Which replacements help an antibody Fv grip a phage tail assembly chaperone?

The target is a phage tail assembly chaperone protein from an uncultured Caudovirales phage, and the sequence below may be only one domain of it. Proteins of this class help tailed phages build their tails. The binder is an antibody Fv, a heavy-chain and a light-chain variable domain. Whether any version really binds is unknown: every structure here, and every gain, loss or lack of change, is a computed estimate and not a measurement.

Target sequence: MITWKITQCDRLTADGFITTAHWTATAVDENYVASIYSTCSFAEGVLSIPYDEVTEQDVLNWCWASGVDKDTTESALAAQIELQKNPVQATGVPWSN
Starting Fv: VH: EVQLVESGGGLVQPGGSLRLSCAASEFTFSNYYMSWVRQAPGKGLEWVSVIDRDGTTYYADSVKGRFTISRDNSKNTLYLQMNSLRAEDTGVYYCAREYSNGLDYWGQGTLVTVSS VL: DIQMTQSPSSLSASVGDRVTITCQASQDVLKYLNWYQQKPGKAPKLLIFDANKLQTGVPSRFSASGSGTDFTFTISSLQPEDIATYYCHQSFSVYETFGQGTRLEIK

Backbone model:
Amino acid sequence: MITWKITQCDRLTADGFITTAHWTATAVDENYVASIYSTCSFAEGVLSIPYDEVTEQDVLNWCWASGVDKDTTESALAAQIELQKNPVQATGVPWSN
Amino acid sequence: EVQLVESGGGLVQPGGSLRLSCAASEFTFSNYYMSWVRQAPGKGLEWVSVIDRDGTTYYADSVKGRFTISRDNSKNTLYLQMNSLRAEDTGVYYCAREYSNGLDYWGQGTLVTVSS
Amino acid sequence: DIQMTQSPSSLSASVGDRVTITCQASQDVLKYLNWYQQKPGKAPKLLIFDANKLQTGVPSRFSASGSGTDFTFTISSLQPEDIATYYCHQSFSVYETFGQGTRLEIK
Repeated sequence: MITWKITQCDRLTADGFITTAHWTATAVDENYVASIYSTCSFAEGVLSIPYDEVTEQDVLNWCWASGVDKDTTESALAAQIELQKNPVQATGVPWSN
Repeated sequence: EVQLVESGGGLVQPGGSLRLSCAASEFTFSNYYMSWVRQAPGKGLEWVSVIDRDGTTYYADSVKGRFTISRDNSKNTLYLQMNSLRAEDTGVYYCAREYSNGLDYWGQGTLVTVSS
Repeated sequence: DIQMTQSPSSLSASVGDRVTITCQASQDVLKYLNWYQQKPGKAPKLLIFDANKLQTGVPSRFSASGSGTDFTFTISSLQPEDIATYYCHQSFSVYETFGQGTRLEIK
């Protein structure tokens, strides 16, 4: 299951235009967790929604339309979970306590 | 301007413990992921640990079970409790802030020397 | 862990030269690849994040490109103050990793 969140919006104080959204995407499977935190910037423009009326889903939709590839990100998170479950490399020494 | 100041480094024997602190100022500390990165003398950078905004923690395999990252948002302070120290833990420990997937501000570092 | 391999490990160039450093990830990191400069005795400084985005205040002679597993960092015209060690860093996974570094010297 992959959960997307908007954790912060940076805005212009003059009109409330959101210039940058901070987002996370987290995959959880049993005790295995894969998570990514990044930002998405928006080009200058006129807001169609007043800042006080913007929802989390609105901002996520804008991120997904503005260069954050939802499907690729979710596939990469799932692959990271699979590597945690079935690692192909390990480190250590056979004589450690 | 963002400031990160590490403290708590020093000389310690193998098996010993140290607690590092990182005092943060000039930004809203609670809004940011915070990381520890170390560098052995003459060597490259090694990521150690990260703590997210909600207190969830992640560790490099080399320190898992021995080190504990924590934060106190009321004091704008990041911590690294280091237990069962080994010679290979010797190095400069940097506190860093994560922004847009990069570590955009770093402290000056604090030296940890583990030597018998 | 995602292994990050930089090439070359060291390099010498003259002022004004174009310098290229590469970084290869052991698995797909999308565009979540960052570049740092570390001068002797100093903390690292973020130069580039998200594979190709210049951090504020970083000179335009620095650039980078790539996605997936293969990334390139370029200094278009080397300056004397660019003597440093350069690191790539993947932050796609919460288990972050750095390349081993590239030491850059001026001839």

Numbering runs sequentially along each chain as shown, so it will not match the usual antibody schemes. The modelled site has two parts. One is a set of strands, including target residues Thr7, Gln8, His22, Trp23 and the run from Ser35 to Thr39. The other is one face of a helix, with target residues Thr72, Thr73, Ala76, Leu77 and Gln80. It is a mixed surface, greasy in places and rich in hydroxyl groups in others. Each trial below was compared with the parent sequence, meaning the best design up to that point.

Trial 1 made the replacements heavy-chain p.Glu98Lys/p.Tyr99Trp, both in CDR-H3. The double variant is expected to be a much stronger binder, and it became the parent sequence. The starting Fv had no reliable modelled pose, so the old contacts of Glu98 and Tyr99 cannot be described. In the new model, heavy-chain Lys98 lay against target Tyr37, while heavy-chain Trp99 only grazed target His22 and Thr39. Trp99 offers a larger aromatic surface than tyrosine, which may have helped, but the two replacements were not separated.

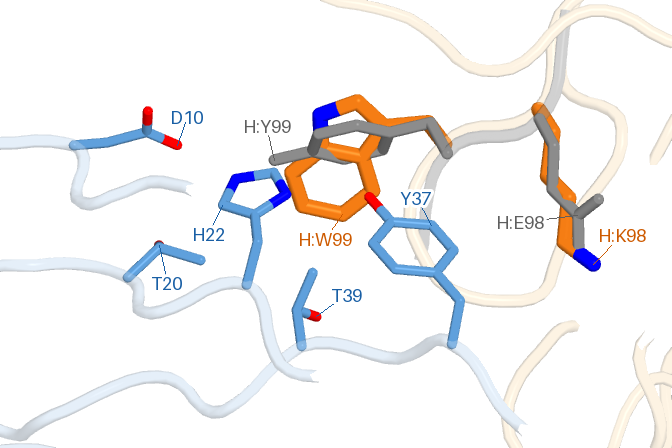
Heavy-chain p.Glu98Lys/p.Tyr99Trp, with old side chains in gray, new ones in orange, and target residues Asp10, Thr20, His22, Tyr37 and Thr39 in blue. In every panel, a dashed line is a polar contact in that particular model; the text counts only contacts that most of the models share.

Trial 2 combined heavy-chain p.Tyr33Asp (CDR-H1) with light-chain p.Tyr32Phe (CDR-L1). This pair is expected to be a much weaker binder, so the parent sequence stood. Before the change, heavy-chain Tyr33 stacked against target Tyr37, and light-chain Tyr32 sat against target Trp23 and Ile36. Afterwards the model no longer settled on a dependable pose. Aspartate is small, charged and has no ring, so it was probably a poor partner for target Tyr37; the share owed to the light-chain change is unknown.

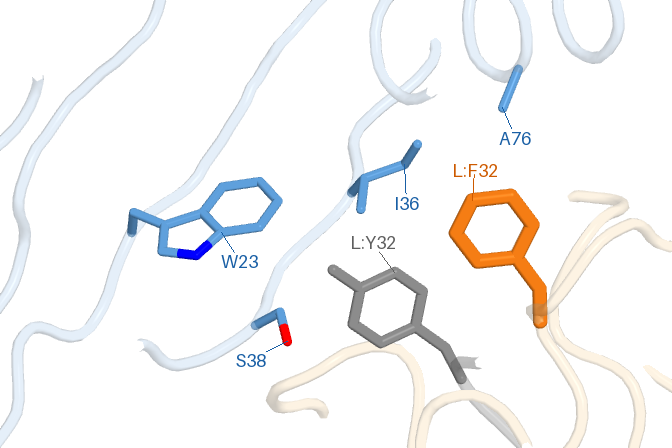
Light-chain p.Tyr32Phe, with target residues Trp23, Ile36, Ser38 and Ala76.

Trial 3 paired heavy-chain p.Asn101Asp (CDR-H3) with light-chain p.Tyr95Phe (CDR-L3). It is expected to be a stronger binder, and both replacements were carried forward. Heavy-chain Asn101 had hydrogen-bonded to target Ser38 and packed on it; Asp101 kept the hydrogen bond but not the packing. Light-chain Phe95 kept a faint contact with target Val33 and lost one with Gln80. Elsewhere, heavy-chain Arg53 gained a hydrogen bond to target His22. A charged aspartate may hydrogen-bond more strongly to a serine than asparagine does, though the pair was only tested together.

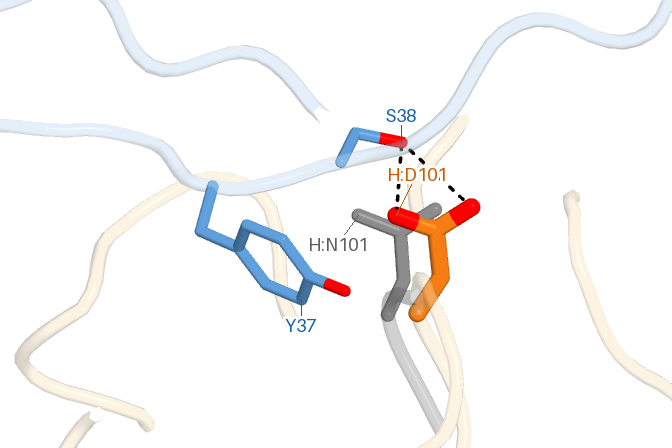
Heavy-chain p.Asn101Asp, with target residues Tyr37 and Ser38.

Trial 4 introduced heavy-chain p.Arg53Leu (CDR-H2)/light-chain p.Tyr32Phe. A much weaker binder is expected, and the parent sequence was retained. Heavy-chain Arg53 had hydrogen-bonded to target Thr7, Gln8 and His22; Leu53 only brushed Thr7. Light-chain Phe32 still covered target Ile36 and Ser38, and reached Trp23 as well. The hydrogen bond from heavy-chain Asp101 to target Ser38 also disappeared. The likeliest reason is that leucine's side chain cannot hydrogen-bond, leaving those polar target groups unanswered.

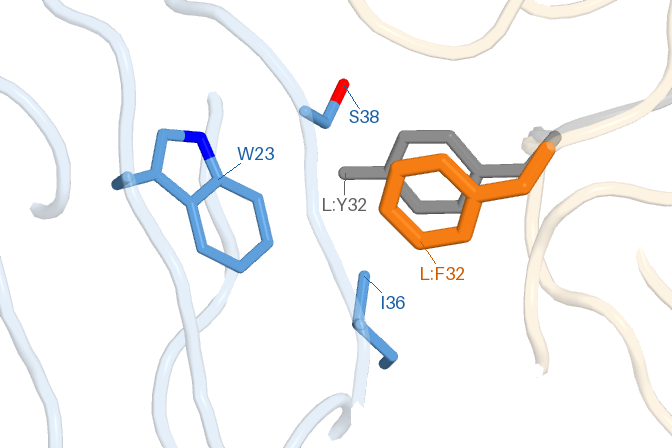
Light-chain p.Tyr32Phe, with target residues Trp23, Ile36 and Ser38.

Trial 5 tested heavy-chain p.Arg53Ile/p.Ser100Thr. The variant is expected to be a much weaker binder and was not kept. Ile53 packed on target Thr7 but made none of the three hydrogen bonds of Arg53. At position 100 in CDR-H3, serine had hydrogen-bonded to both the side chain and the backbone of target Thr39; threonine still packed there, without those bonds. Threonine keeps the hydroxyl but adds a methyl group, which may have disturbed a close fit. Which replacement cost more cannot be told.

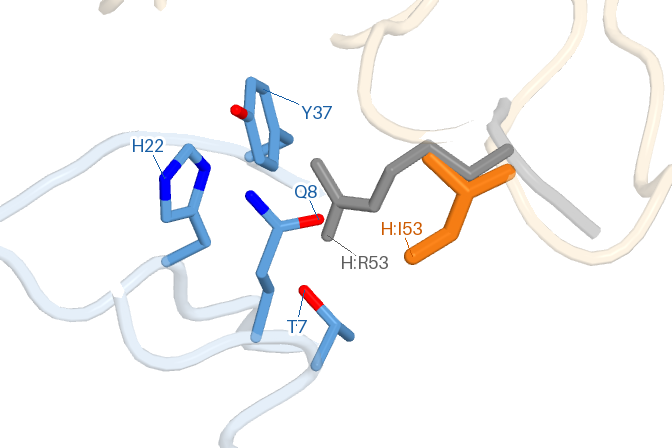
Heavy-chain p.Arg53Ile, with target residues Thr7, Gln8, His22 and Tyr37.

Trial 6 put heavy-chain p.Ser100Thr together with light-chain p.Val94Tyr (CDR-L3). Again the outcome is expected to be a much weaker binder, and the parent sequence remained in place. Light-chain Val94 had paired backbone to backbone with target Ser35 while its side chain packed on Ser35 and Ile36. No trustworthy pose emerged for the variant, so its new contacts are unknown. Tyrosine is far bulkier than valine and may not have fitted beside that strand.

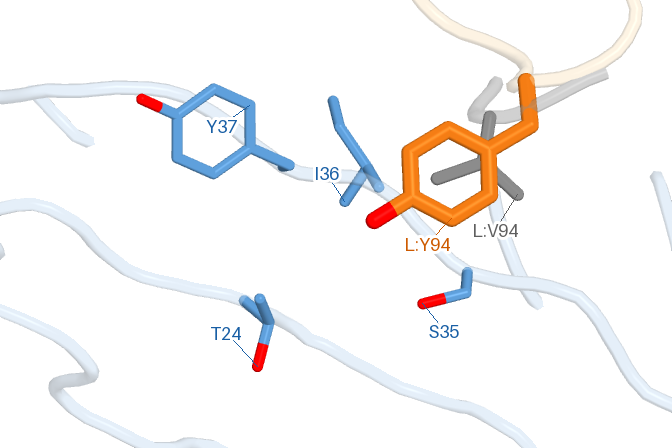
Light-chain p.Val94Tyr, with target residues Thr24, Ser35, Ile36 and Tyr37.

Trial 7 carried heavy-chain p.Tyr33Leu/light-chain p.Tyr32Arg. It is expected to be a much weaker binder, and neither replacement was adopted. The parent's two tyrosines had packed on target Tyr37 (heavy chain) and on target Ile36 and Ser38 (light chain). The variant gave no pose worth reading. Placing a positive charge beside greasy target Ile36 was plausibly unfavorable, but the loss of the heavy-chain ring could matter equally.

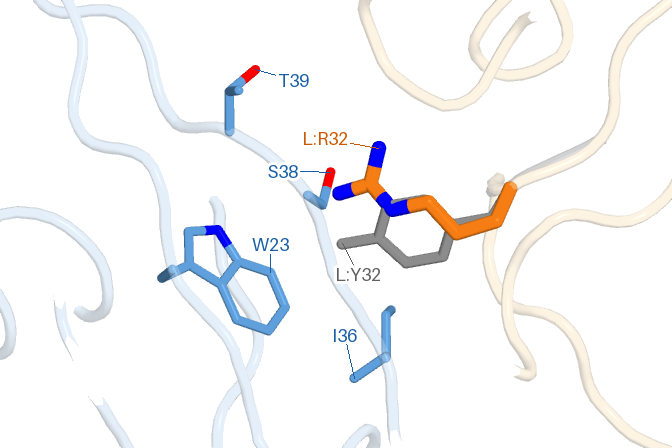
Light-chain p.Tyr32Arg, laid onto the earlier design's pose, with target residues Trp23, Ile36, Ser38 and Thr39.

Trial 8 changed the light chain twice, p.Gln27Glu/p.Phe92Asn. The prediction is a much weaker binder, so the parent sequence was unchanged. Light-chain Phe92, in CDR-L3, had spanned both parts of the site, packing on target Ile36 from the strands and on Ala76, Leu77 and Gln80 from the helix. Light-chain Gln27 had rested on target Leu83. The variant's pose was unreliable. Asparagine is smaller and polar, so it probably could not replace the greasy contact of a phenyl ring.

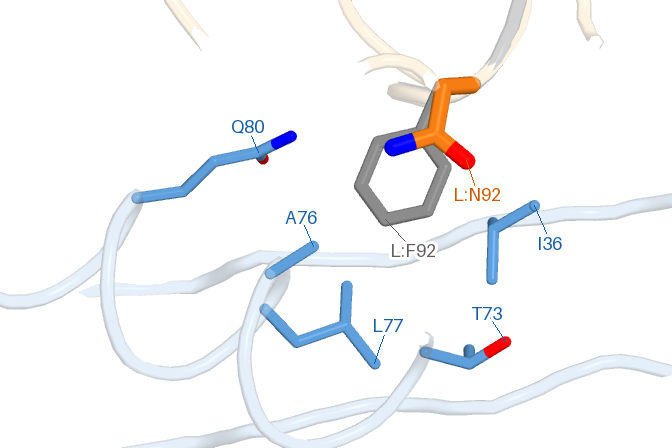
Light-chain p.Phe92Asn, laid onto the earlier design's pose, with target residues Ile36, Thr73, Ala76, Leu77 and Gln80.

Trial 9 brought in heavy-chain p.Arg53Lys/light-chain p.Leu30Asp. This, too, is expected to be a much weaker binder, and it was set aside. Light-chain Leu30 had packed on target Thr72 and Thr73, and heavy-chain Arg53 had made its three hydrogen bonds. Neither could be traced in the variant, whose pose was uncertain. Lysine keeps the positive charge but has fewer hydrogen-bonding groups than arginine, so charge alone may not be enough at position 53.

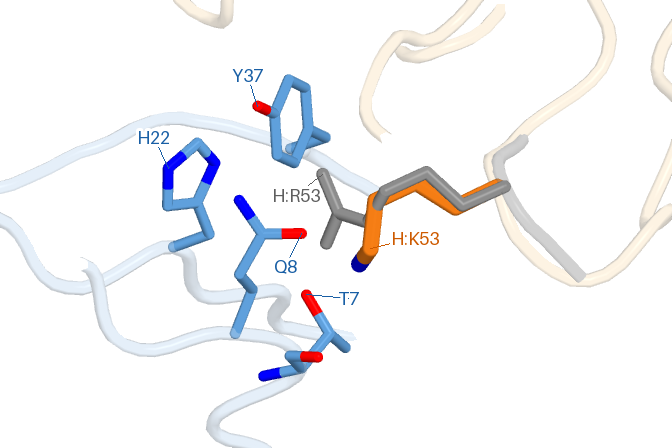
Heavy-chain p.Arg53Lys, laid onto the earlier design's pose, with target residues Thr7, Gln8, His22 and Tyr37.

Trial 10 joined heavy-chain p.Tyr58Arg (CDR-H2) to light-chain p.Phe92Leu. It is expected to be a much weaker binder, leaving the parent sequence as before. Light-chain Leu92 still packed on target Ile36 and Ala76 but lost Leu77 and Gln80, as might be expected of a smaller side chain without a ring. Heavy-chain residue 58 was marginal throughout, grazing target Ser35 as tyrosine and Val33 as arginine. Heavy-chain Ser100 gained hydrogen bonds to target Tyr37 and Ser38, while Arg53 lost its bond to His22 and Asp101 its bond to Ser38.

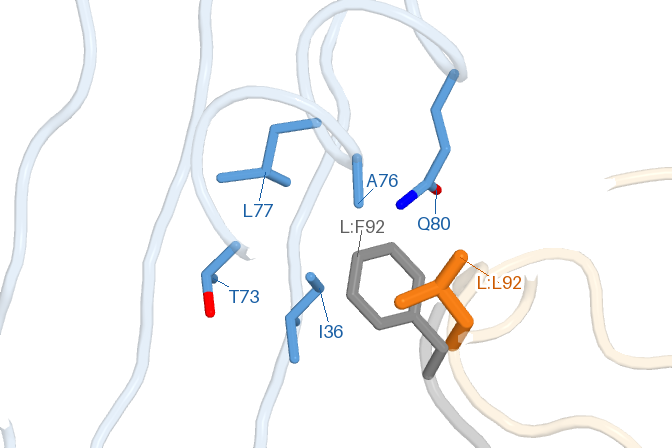
Light-chain p.Phe92Leu, with target residues Ile36, Thr73, Ala76, Leu77 and Gln80.

Trial 11 altered the light chain with p.Asp28Glu/p.Val94Asp. The result is expected to be a weaker binder, though the drop was less severe than in trial 10, and the parent sequence was kept. Glu28 packed on target Ala76 where Asp28 had barely reached it. Asp94 preserved the backbone pairing with target Ser35 and added a side-chain hydrogen bond to it, but gave up the packing on Ile36. A charged group is a poor substitute for valine next to isoleucine, which may outweigh the added bond.

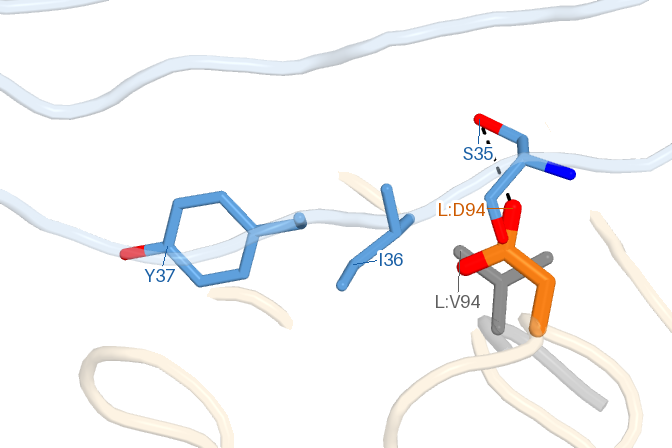
Light-chain p.Val94Asp, with target residues Ser35, Ile36 and Tyr37.

Trial 12 made the replacements heavy-chain p.Gly102Pro (CDR-H3)/light-chain p.Glu96Met (CDR-L3). The pair is expected to be a stronger binder and became the parent sequence. Neither position had a steady contact with the target before or after. The backbone of heavy-chain Ser100 gained a hydrogen bond to target Tyr37, and light-chain Gln27 lost its packing on Leu83. These contacts do not really explain the gain; proline does stiffen a backbone, so a steadier loop is possible but unproven.

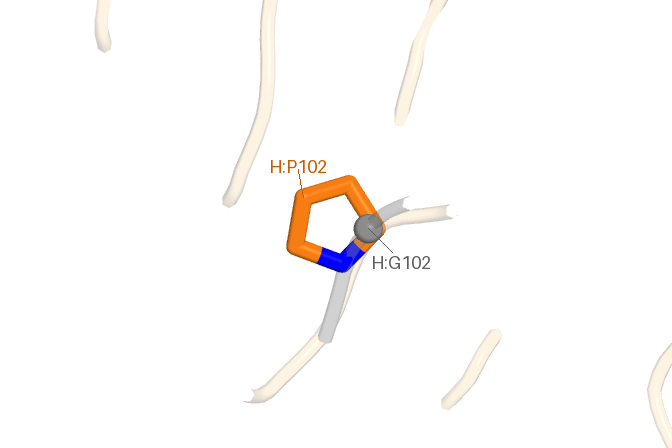
Heavy-chain p.Gly102Pro, with no target residue close enough to be drawn.

Trial 13 returned to two earlier positions with heavy-chain p.Arg53Leu/light-chain p.Tyr32Leu. A much weaker binder is expected, and the parent sequence held. Heavy-chain Leu53 merely skimmed target Thr7 and Gln8, with all of the arginine's hydrogen bonds gone. Light-chain Leu32 made only light contact with target Ile36 and Ser38, where tyrosine had packed firmly. Leucine lacks both the ring and the hydroxyl of tyrosine, a likely handicap there.

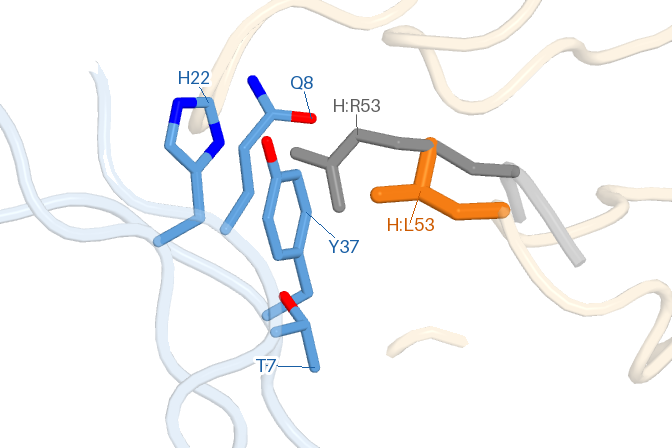
Heavy-chain p.Arg53Leu, with target residues Thr7, Gln8, His22 and Tyr37.

Trial 14 set heavy-chain p.Arg53Lys beside light-chain p.Ser91Met (CDR-L3). The variant is expected to be a much weaker binder and was dropped. Light-chain Ser91 had no steady target contact to lose, whereas heavy-chain Arg53 had its hydrogen bonds to target Thr7, Gln8 and His22. The new pose was not dependable. The result fits the idea that lysine cannot stand in for arginine, yet the larger methionine may also have upset the loop.

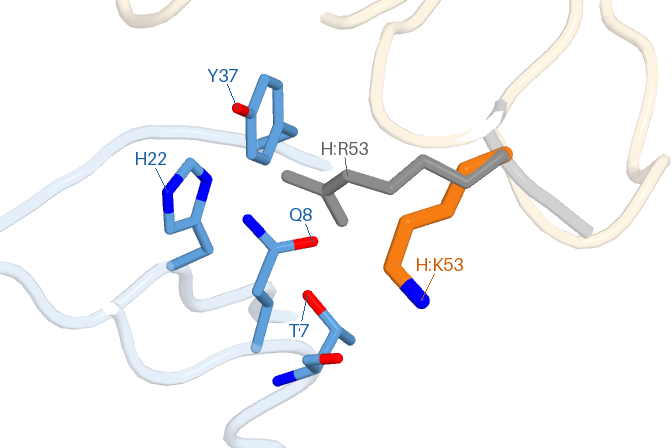
Heavy-chain p.Arg53Lys, laid onto the earlier design's pose, with target residues Thr7, Gln8, His22 and Tyr37.

Trial 15 consisted of heavy-chain p.Tyr33Phe/p.Asp101Ser. It is expected to be a weaker binder, and the parent sequence was not replaced. Phe33 still packed on target Tyr37, so the ring contact survived. Ser101 only touched target Tyr37 and Ser38, losing the hydrogen bond that Asp101 had made to Ser38, although neighboring heavy-chain Ser100 picked one up. Loss of the aspartate's charge is a reasonable suspect, but removal of the Tyr33 hydroxyl cannot be excluded.

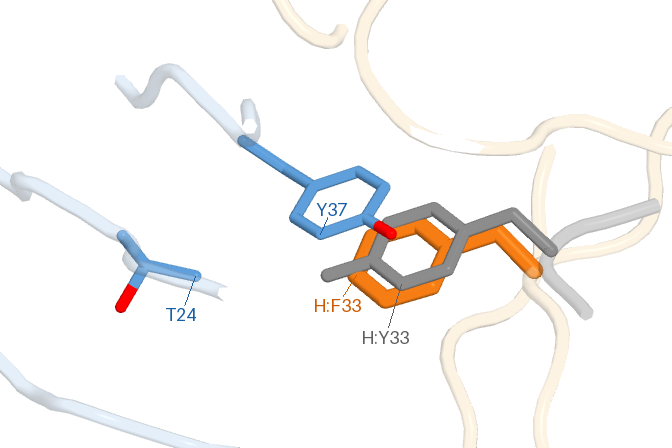
Heavy-chain p.Tyr33Phe, with target residues Thr24 and Tyr37.

The best design overall was therefore the one from trial 12, which is expected to be a much stronger binder than the starting Fv. It carries heavy-chain p.Glu98Lys/p.Tyr99Trp/p.Asn101Asp/p.Gly102Pro and light-chain p.Tyr95Phe/p.Glu96Met.

Best Fv: VH: EVQLVESGGGLVQPGGSLRLSCAASEFTFSNYYMSWVRQAPGKGLEWVSVIDRDGTTYYADSVKGRFTISRDNSKNTLYLQMNSLRAEDTGVYYCARKWSDPLDYWGQGTLVTVSS VL: DIQMTQSPSSLSASVGDRVTITCQASQDVLKYLNWYQQKPGKAPKLLIFDANKLQTGVPSRFSASGSGTDFTFTISSLQPEDIATYYCHQSFSVFMTFGQGTRLEIK

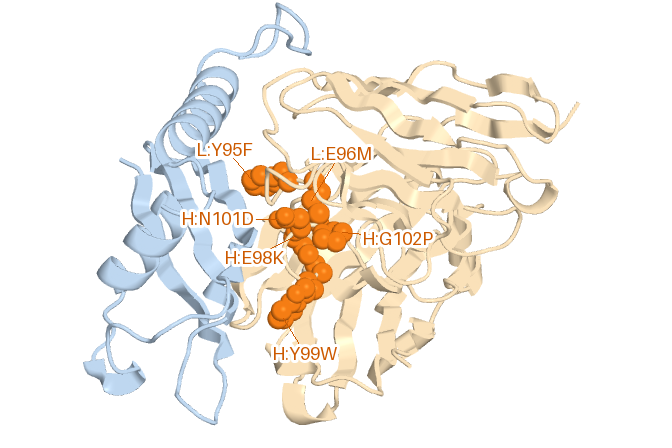
The whole complex, with the target in pale blue, the binder in pale orange, and the side chains that differ from the starting Fv as orange spheres.

As for what this target wants, the predictions favor a polar heavy-chain side and a greasier light-chain side. On the heavy chain, they favor arginine at 53, hydrogen-bonded to target Thr7, Gln8 and His22; leucine, isoleucine and lysine all came with large predicted losses, though always alongside another change. They favor a small serine at 100 for target Thr39, an aspartate at 101 for Ser38, and an aromatic residue at 33 against Tyr37, with tyrosine the safest choice. Tryptophan at 99, packed on His22 in the best model, belongs to a favorable pair.

On the light chain, they favor tyrosine at 32 over target Ile36 and Ser38, and phenylalanine at 92 bridging Ile36 and the helix. Valine suits 94, where the backbone pairs with target Ser35; both a bulky tyrosine and a charged aspartate accompanied predicted losses. Leucine at 30 packs on Thr72, and its one trial, with aspartate, went badly in company with a change at Arg53. What to avoid, then, is charge or lost bulk against Ile36 and the helix, and greasy side chains where Arg53 sits. Since every trial changed two positions at once, each of these lessons is a well-supported suspicion at most, and single replacements would be the way to test them.